Binder Design Notes: A Nanobody Against a Bacterial DUF1844 Protein

The surface covered here is a helical patch on a DUF1844 domain-containing protein from bacteria. It is mixed in character: greasy side chains sit among several positive charges and an occasional negative one. The binder is a nanobody, which reaches the patch mainly through its three variable loops, CDR1, CDR2 and CDR3. Every structure and every binding effect below is computed by a model; nothing has been measured.

Target sequence: MNETTTPEFDKHDQSLMMLALNLQTGALVQLGKLADPQSGQMRRDLEGARLSIDLLDMLKAKTKGNAHPEVAGLLSRAAMDLKLNYMDELKKERQEAAPAADAEAAPDPAPDPASDPASDEGGSPS

Starting nanobody: QVQLVESGGGLVQVGGSLRLSCVVSGSVSIILMMGWYRQAPGKRREMVADIFMDGEPFYAGSVKGRFTISRDNAKKTSYLQMNNVKPEDTGVYYCRLEDLYDYWGQGTQVTVSS

In silico complex, binder last:
Amino acid sequence: MNETTTPEFDKHDQSLMMLALNLQTGALVQLGKLADPQSGQMRRDLEGARLSIDLLDMLKAKTKGNAHPEVAGLLSRAAMDLKLNYMDELKKERQEAAPAADAEAAPDPAPDPASDPASDEGGSPS
Amino acid sequence: QVQLVESGGGLVQVGGSLRLSCVVSGSVSIILMMGWYRQAPGKRREMVADIFMDGEPFYAGSVKGRFTISRDNAKKTSYLQMNNVKPEDTGVYYCRLEDLYDYWGQGTQVTVSS
Repeated sequence: MNETTTPEFDKHDQSLMMLALNLQTGALVQLGKLADPQSGQMRRDLEGARLSIDLLDMLKAKTKGNAHPEVAGLLSRAAMDLKLNYMDELKKERQEAAPAADAEAAPDPAPDPASDPASDEGGSPS
Repeated sequence: QVQLVESGGGLVQVGGSLRLSCVVSGSVSIILMMGWYRQAPGKRREMVADIFMDGEPFYAGSVKGRFTISRDNAKKTSYLQMNNVKPEDTGVYYCRLEDLYDYWGQGTQVTVSS
């Protein structure tokens, strides 16, 4: 007589778990929490980390109700832990990017492509 | 679909106070950081304040001690309390949200008059 009705941990659960762990480890490297195994150096790639975290969130959403509970738990914990680490790195960026002391121009700074709301200024020669 | 709607902008006298609000609508699960940026005519857009999910705020030096940022996670709203405003605080104030993606509001005008 079967005493449990919980789903078995199948081959796809194993693959999903390994994928989640790989994404987590890769994101930790990109967050500067682990050394890059190829270079041996600590580095920070917040865009890459963001992608890895987004992929974990996607896996959590797309497998909802269809993954072994242990894998679902791993997805949730990994995504949350990485988001907290990502937040820590954002805080460091705020501290490192202390506002420019004045409007003294660096020679021709690169414009921020996301920051240009259309506005018509009378101060062209500034 | 994520939208950020600012409100509370307008005219305020030097030394006065104004409170800006930014409400986030749409499908967003966790808002890691909410913030406010501003842009005066002929100036670069600059950070004013950020507040992280755990409530820790960060301020530009020019507003520290005068402005307070806060957030209500249940309402998906951030607030910028502007006290003792100065003429240099004049500009368009933009709400910013970071949840793995970077989202911006349309802006609300703040004008400090004497």

Residues are numbered sequentially along each chain. In the starting pose, CDR1 places the binder's I30 on the target's M80, L32 on Y86 and M33 on R94. CDR2 supplies acids, with D50 facing the target's R94 and both D54 and E56 facing K91, while F52, M53 and F58 lie over M87, L90, K91, R94 and Q95. In CDR3, E98, L100 and Y101 meet the target's R50, I53, D54, Y86 and L90. Each mutant below is built on the current lead, which at first is this starting design.

1. The mutations are D50I/D54S/Y101W. In the binder, D50 forms a salt bridge with the target's R94, D54 forms one with K91, and Y101 packs and hydrogen-bonds on the target's D54. The mutant is expected to be a much weaker binder, so the current lead stays. The model finds no reliable placement for the new side chains. A likely reason is charge: isoleucine and serine cannot form the two salt bridges. The share due to Y101W is unknown.

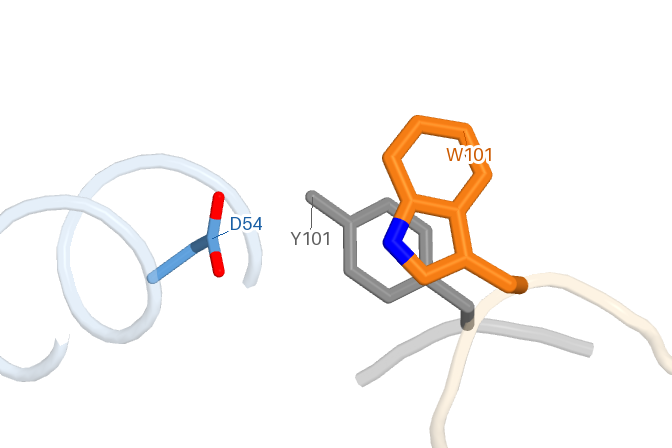
Close-up of Y101W laid onto the earlier pose, with the old side chain in gray, the new one in orange and the target's D54 in blue. Dashes in these pictures mark polar contacts in a single prediction; the discussion ignores those that don't recur across predictions.

2. D54N/F58L/L100F touches both CDR2 and CDR3. The binder's D54 pairs with the target's K91, F58 packs on K91, R94 and Q95, and L100 packs on R50, I53 and D54, with a backbone hydrogen bond to R50. The mutant is strongly disfavored by the calculation, and the lead is unchanged. Its contacts cannot be read with confidence. Asparagine is neutral, so losing the charge pair with K91 may contribute, but three changes came together and none can be singled out.

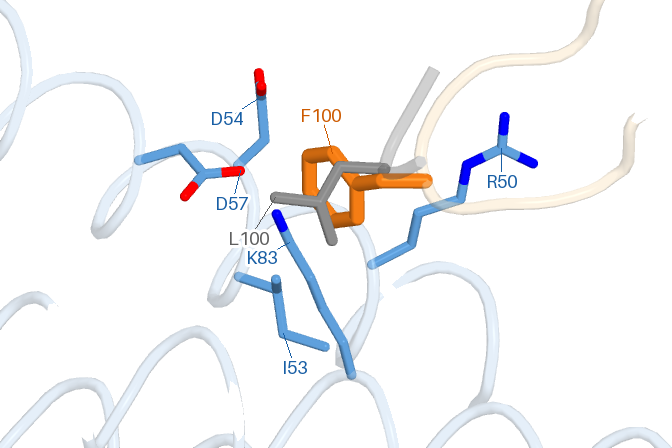
Close-up of L100F with the target's R50, I53, D54, D57 and K83.

3. F52Y/E56D is a conservative pair in CDR2. The binder's F52 packs on the target's M87, L90, K91 and R94; E56 packs on K91 and forms a salt bridge with it. The mutant is computed to be unfavorable, by a clear but not extreme margin, and is not carried forward. Y52 keeps the old packing and adds a hydrogen bond to R94, and D56 keeps its salt bridge. The pose moves, however: the binder's F58 leaves Q95 and Y101 no longer packs on D54. Those losses may outweigh the gain.

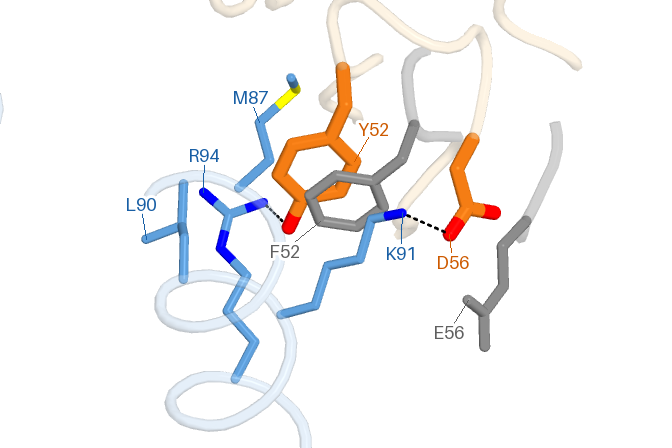
Close-up of F52Y and E56D with the target's M87, L90, K91 and R94.

4. F52E/D54S/Y101F removes an aromatic ring, a charge and a hydroxyl. In the lead, F52 spans the target's M87, L90, K91 and R94, D54 pairs with K91, and Y101 hydrogen-bonds to the target's D54. The calculation predicts much weaker binding, and the lead stands. The modelled interface is too uncertain to interpret in detail. Phenylalanine, unlike tyrosine, has no hydroxyl to hydrogen-bond with the target's D54, which may be part of the cost.

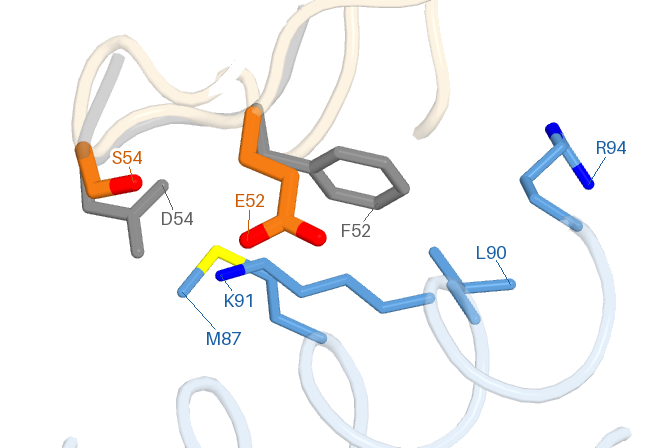
Close-up of F52E and D54S laid onto the earlier pose, with the target's M87, L90, K91 and R94.

5. S29G/I30V/F52N works on CDR1 and CDR2. The binder's S29 only grazes the target's K83, I30 packs on M80, and F52 covers M87, L90, K91 and R94. The mutant is predicted to weaken binding severely, and all three mutations are dropped. No dependable contacts emerge. Asparagine is small and polar, so it probably covers the greasy M87 and L90 poorly, though the other two changes are not cleared of blame.

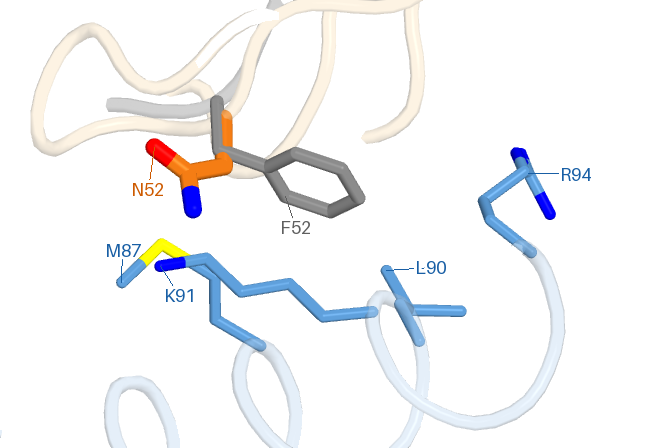
Close-up of F52N laid onto the earlier pose, with the target's M87, L90, K91 and R94.

6. F52P/D54A/F58W alters three CDR2 positions. The binder's F52 and F58 together pack along the target's M87, L90, K91, R94 and Q95, and D54 forms its salt bridge with K91. This mutant, too, is expected to be a far weaker binder; the current lead remains. The model does not commit to a binding pose. Alanine carries no charge to offer K91, which is one plausible loss among three.

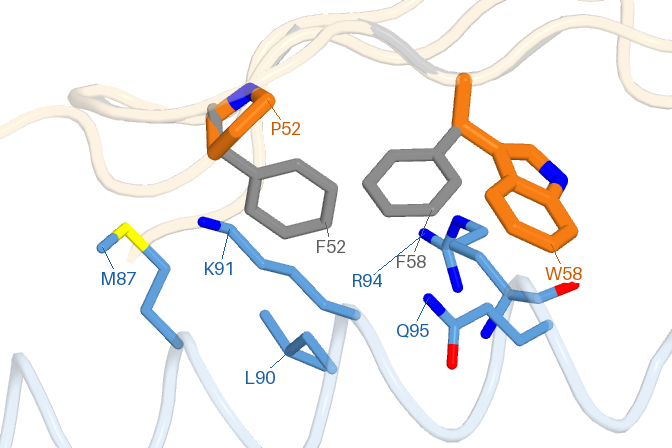
Close-up of F52P and F58W laid onto the earlier pose, with the target's M87, L90, K91, R94 and Q95.

7. L32R/F52W/Y101R brings in two positive charges and a larger ring. The binder's L32 packs on the target's Y86, F52 on M87, L90, K91 and R94, and Y101 on D54. The calculation strongly disfavors the mutant, and the lead does not change. Where the new side chains settle is unclear. Extra positive charge on a patch already rich in lysine and arginine is a reasonable suspect, even though the target's D54 could in principle attract R101.

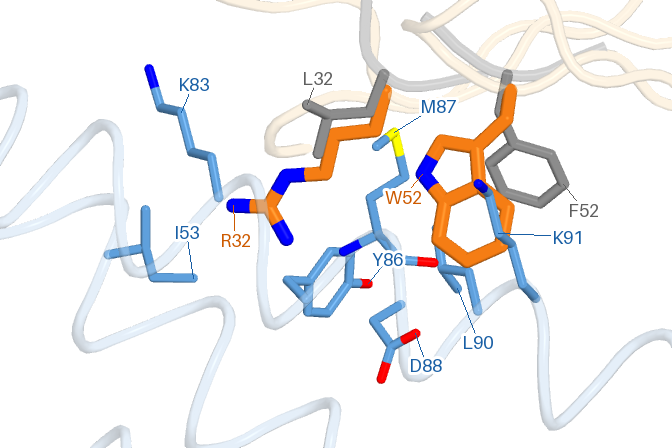
Close-up of F52W and L32R laid onto the earlier pose, with the target's I53, K83, Y86, M87, D88, L90 and K91.

8. S29D/E98V adds an acid in CDR1 and removes one in CDR3. The binder's S29 merely brushes the target's K83. E98 has more to lose: a salt bridge with R50, a hydrogen bond to Y86 and packing on L90. The mutant is computed to be favorable and becomes the current lead. D29 now forms a salt bridge with K83, while V98 makes only slight contact with L90. The pose shifts, L32 reaches M87, and the framework residue Y37 hydrogen-bonds to R94. The new charge pair may help, but the two mutations are not separated.

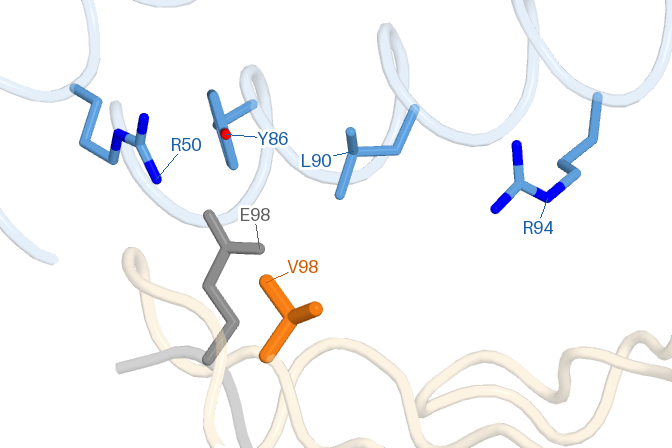
Close-up of E98V with the target's R50, Y86, L90 and R94.

9. F52E/F58W returns to CDR2 on the new lead. The binder's F52 still packs on the target's M87, L90, K91 and R94, and F58 on R94 and Q95. Binding is predicted to weaken greatly, so neither mutation is kept. The model offers no trustworthy pose. Glutamate could attract K91 or R94, but it is a poor match for the greasy M87 and L90, which may matter more here.

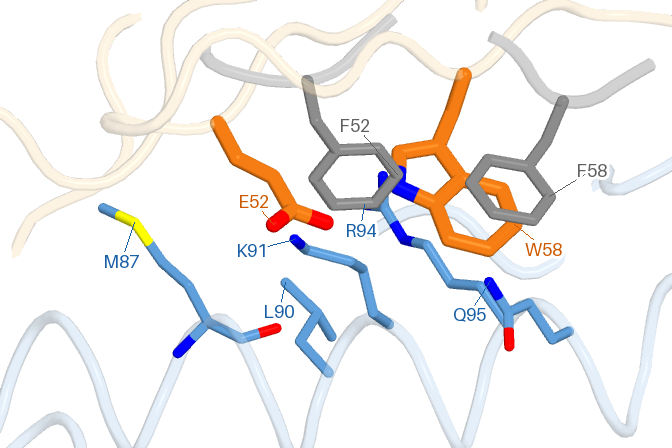
Close-up of F52E and F58W with the target's M87, L90, K91 and R94 and Q95.

10. I30V/F52Y/M53L makes three modest swaps. The binder's I30 packs on the target's M80, F52 on M87, L90, K91 and R94, and M53 on L84 and M87. The mutant is predicted to strengthen binding and is the new current lead. V30 stays on M80, Y52 now packs only on M87 and K91, and L53 touches L84 and M87 lightly. After a shift in pose, the framework residue M47 packs on R94. The direct contacts do not grow, so they do not explain the gain. I30V and F52Y each appeared earlier in a losing mutant, a reminder that company matters.

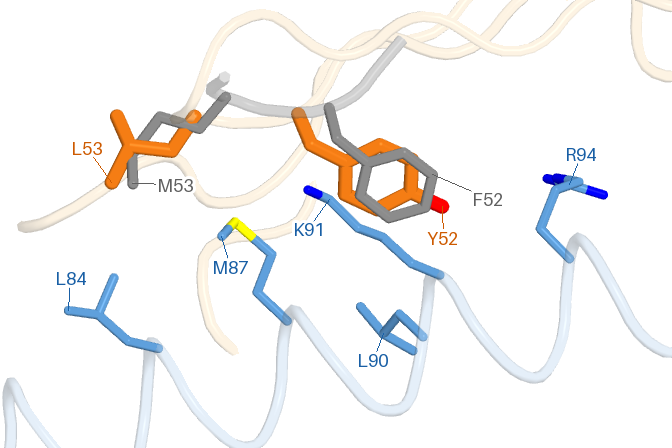
Close-up of F52Y and M53L with the target's L84, M87, L90, K91 and R94.

11. L53F/L100E changes one residue in CDR2 and one in CDR3. The binder's L53 has light contact with the target's L84 and M87; L100 is well buried against R50, I53, D54, K83 and Y86. The mutant is expected to bind far more weakly, and the lead holds. F53 touches no more than L53 did, and E100 keeps only a faint contact with R50. The pose also gives up D29's salt bridge with K83 and the contacts of Y37 and M47 with R94. A charged side chain probably suits the greasy part of this site badly.

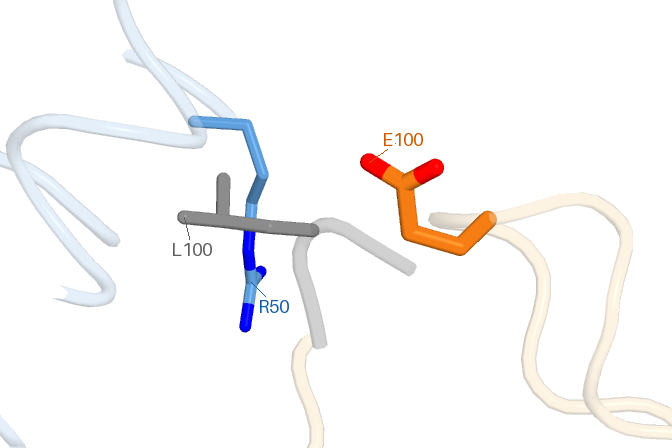
Close-up of L100E, with the old binder laid onto the new pose and the target's R50 shown.

12. Y52M/L100K keeps to the same two loops. The binder's Y52 packs on the target's M87 and K91, and L100 on R50, I53, D54, K83 and Y86. The calculation disfavors this mutant by a wide margin; the lead is retained. No firm contacts can be assigned. Lysine would bring positive charge close to R50 and K83, a likely source of repulsion, though Y52M may share the blame.

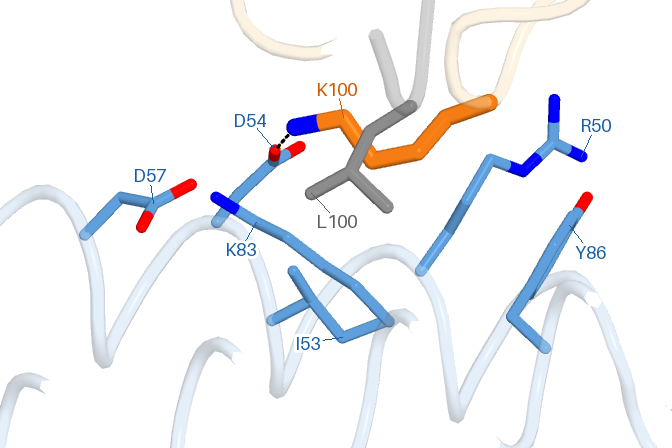
Close-up of L100K with the target's R50, I53, D54, D57, K83 and Y86.

13. F58P/Y101K replaces two aromatic residues. The binder's F58 packs on the target's K91, R94 and Q95, and Y101 packs on and hydrogen-bonds to D54. The mutant is computed to be highly unfavorable, and both mutations are discarded. The interface is left unresolved. Proline lacks the aromatic ring that covers K91 and R94, which may be costly; the effect of K101 cannot be separated from it.

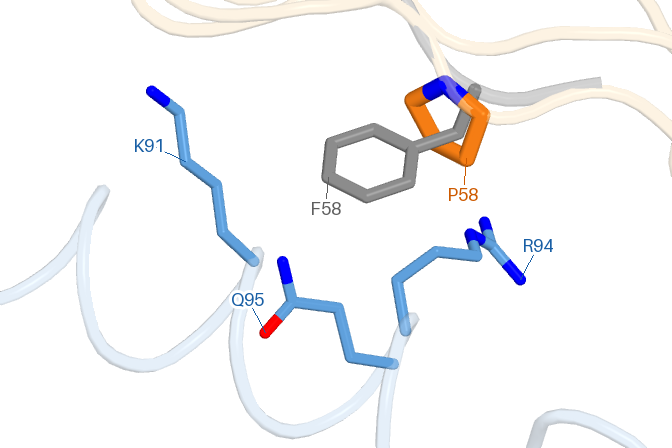
Close-up of F58P laid onto the earlier pose, with the target's K91, R94 and Q95.

14. L32I/D50N/L100F makes one change in each loop. The binder's L32 packs on the target's K83, Y86 and M87, D50 forms a salt bridge with R94, and L100 packs on R50, I53, D54, K83 and Y86. Much weaker binding is predicted, and the lead stays in place. The model gives no clear picture of the new contacts. Asparagine cannot replace aspartate's charge opposite R94, and that is one probable cost.

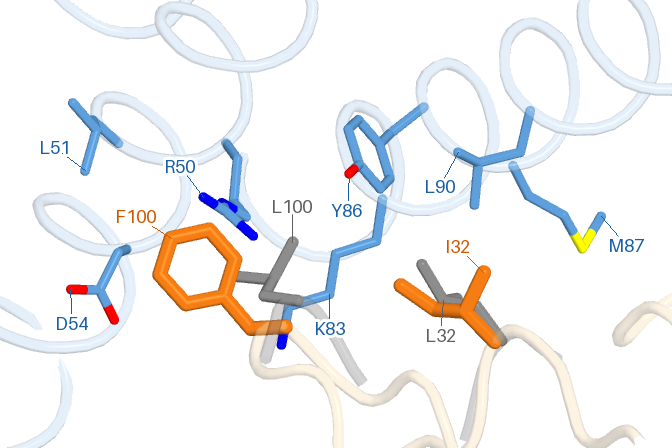
Close-up of L100F and L32I laid onto the earlier pose, with the target's R50, L51, D54, K83, Y86, M87 and L90.

15. P57T/L100I/Y101H spans CDR2 and CDR3. The binder's P57 has no lasting contact with the target, L100 packs on R50, I53, D54, K83 and Y86, and Y101 packs on and hydrogen-bonds to D54. The mutant is favored by the calculation and becomes the current lead. T57 still touches nothing steadily. I100 packs on R50, I53 and Y86, with a backbone hydrogen bond to Y86; H101 packs on and hydrogen-bonds to both R50 and D54. V98 now packs on L90. The added polar contacts of H101 may help, but credit cannot be divided among the three.

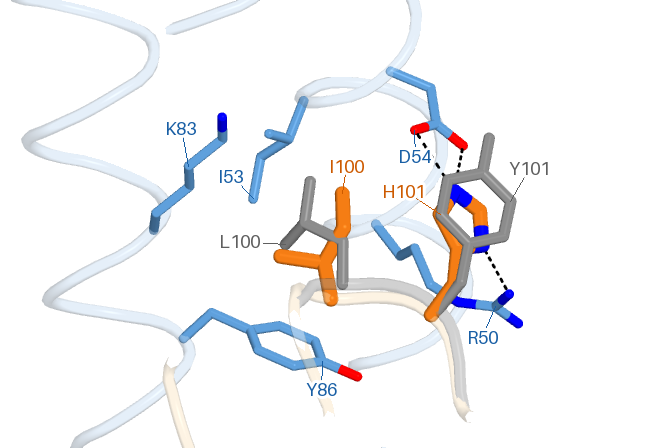
Close-up of L100I and Y101H, with the old binder laid onto the new pose and the target's R50, I53, D54, K83 and Y86 shown.

16. L32I/Y52L swaps one greasy residue for its isomer and an aromatic one for an aliphatic one. The binder's L32 packs on the target's K83 and M87, and Y52 on M87, L90 and K91. The mutant is expected to be a much weaker binder and is set aside. I32 keeps both contacts, but L52 loses L90. Elsewhere I100 gains K83, while M47 leaves R94, F58 leaves Q95 and V98 leaves L90. Leucine's lack of an aromatic ring may loosen this region.

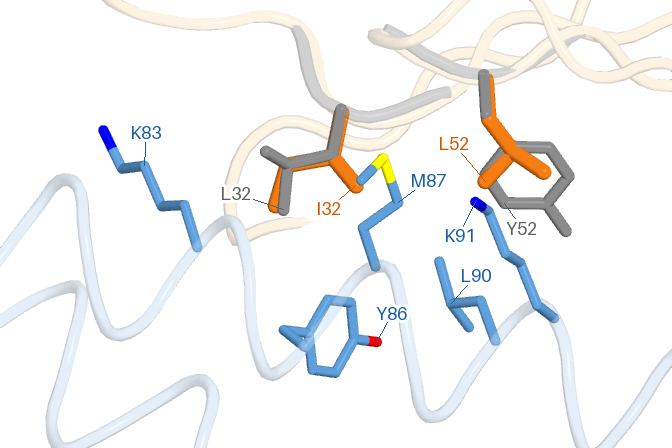
Close-up of Y52L and L32I, with the old binder laid onto the new pose and the target's K83, Y86, M87, L90 and K91 shown.

The best design overall is therefore the mutant from paragraph 15. It carries S29D/I30V/F52Y/M53L/P57T/E98V/L100I/Y101H relative to the start and is predicted to bind far better, though the model is only moderately confident in its interface.

Best design: QVQLVESGGGLVQVGGSLRLSCVVSGSVDVILMMGWYRQAPGKRREMVADIYLDGETFYAGSVKGRFTISRDNAKKTSYLQMNNVKPEDTGVYYCRLVDIHDYWGQGTQVTVSS

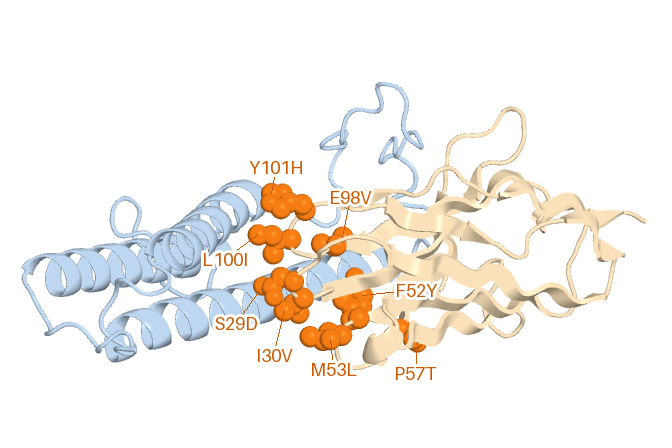
The whole final complex, with the target in pale blue, the binder in pale orange and the side chains that differ from the start as orange spheres.

What does this target want from a binder? The predictions favor acids facing its positive charges: D50 toward R94, D54 and E56 toward K91, and D29 toward K83. Every mutant that neutralizes D50 or D54 fares much worse, though always alongside other changes. An acid at position 98 appears dispensable, at least when D29 is present.

Between the charges, the patch calls for greasy and aromatic cover. Position 52 is best served by phenylalanine or tyrosine; tryptophan, small, acidic and aliphatic replacements all appear only in losing mutants. Phenylalanine at 58 and leucine at 32 also look worth keeping. Position 100 accepts leucine or isoleucine, while phenylalanine and charged residues fail in the company tried. Position 101 favors tyrosine or histidine, which can hydrogen-bond to the target's D54; lysine, arginine, phenylalanine and tryptophan are poor bets.

Because nearly every mutant combines several mutations, these are leanings, not proofs. Single mutations at positions 54, 98 and 101 would be a sensible way to test them.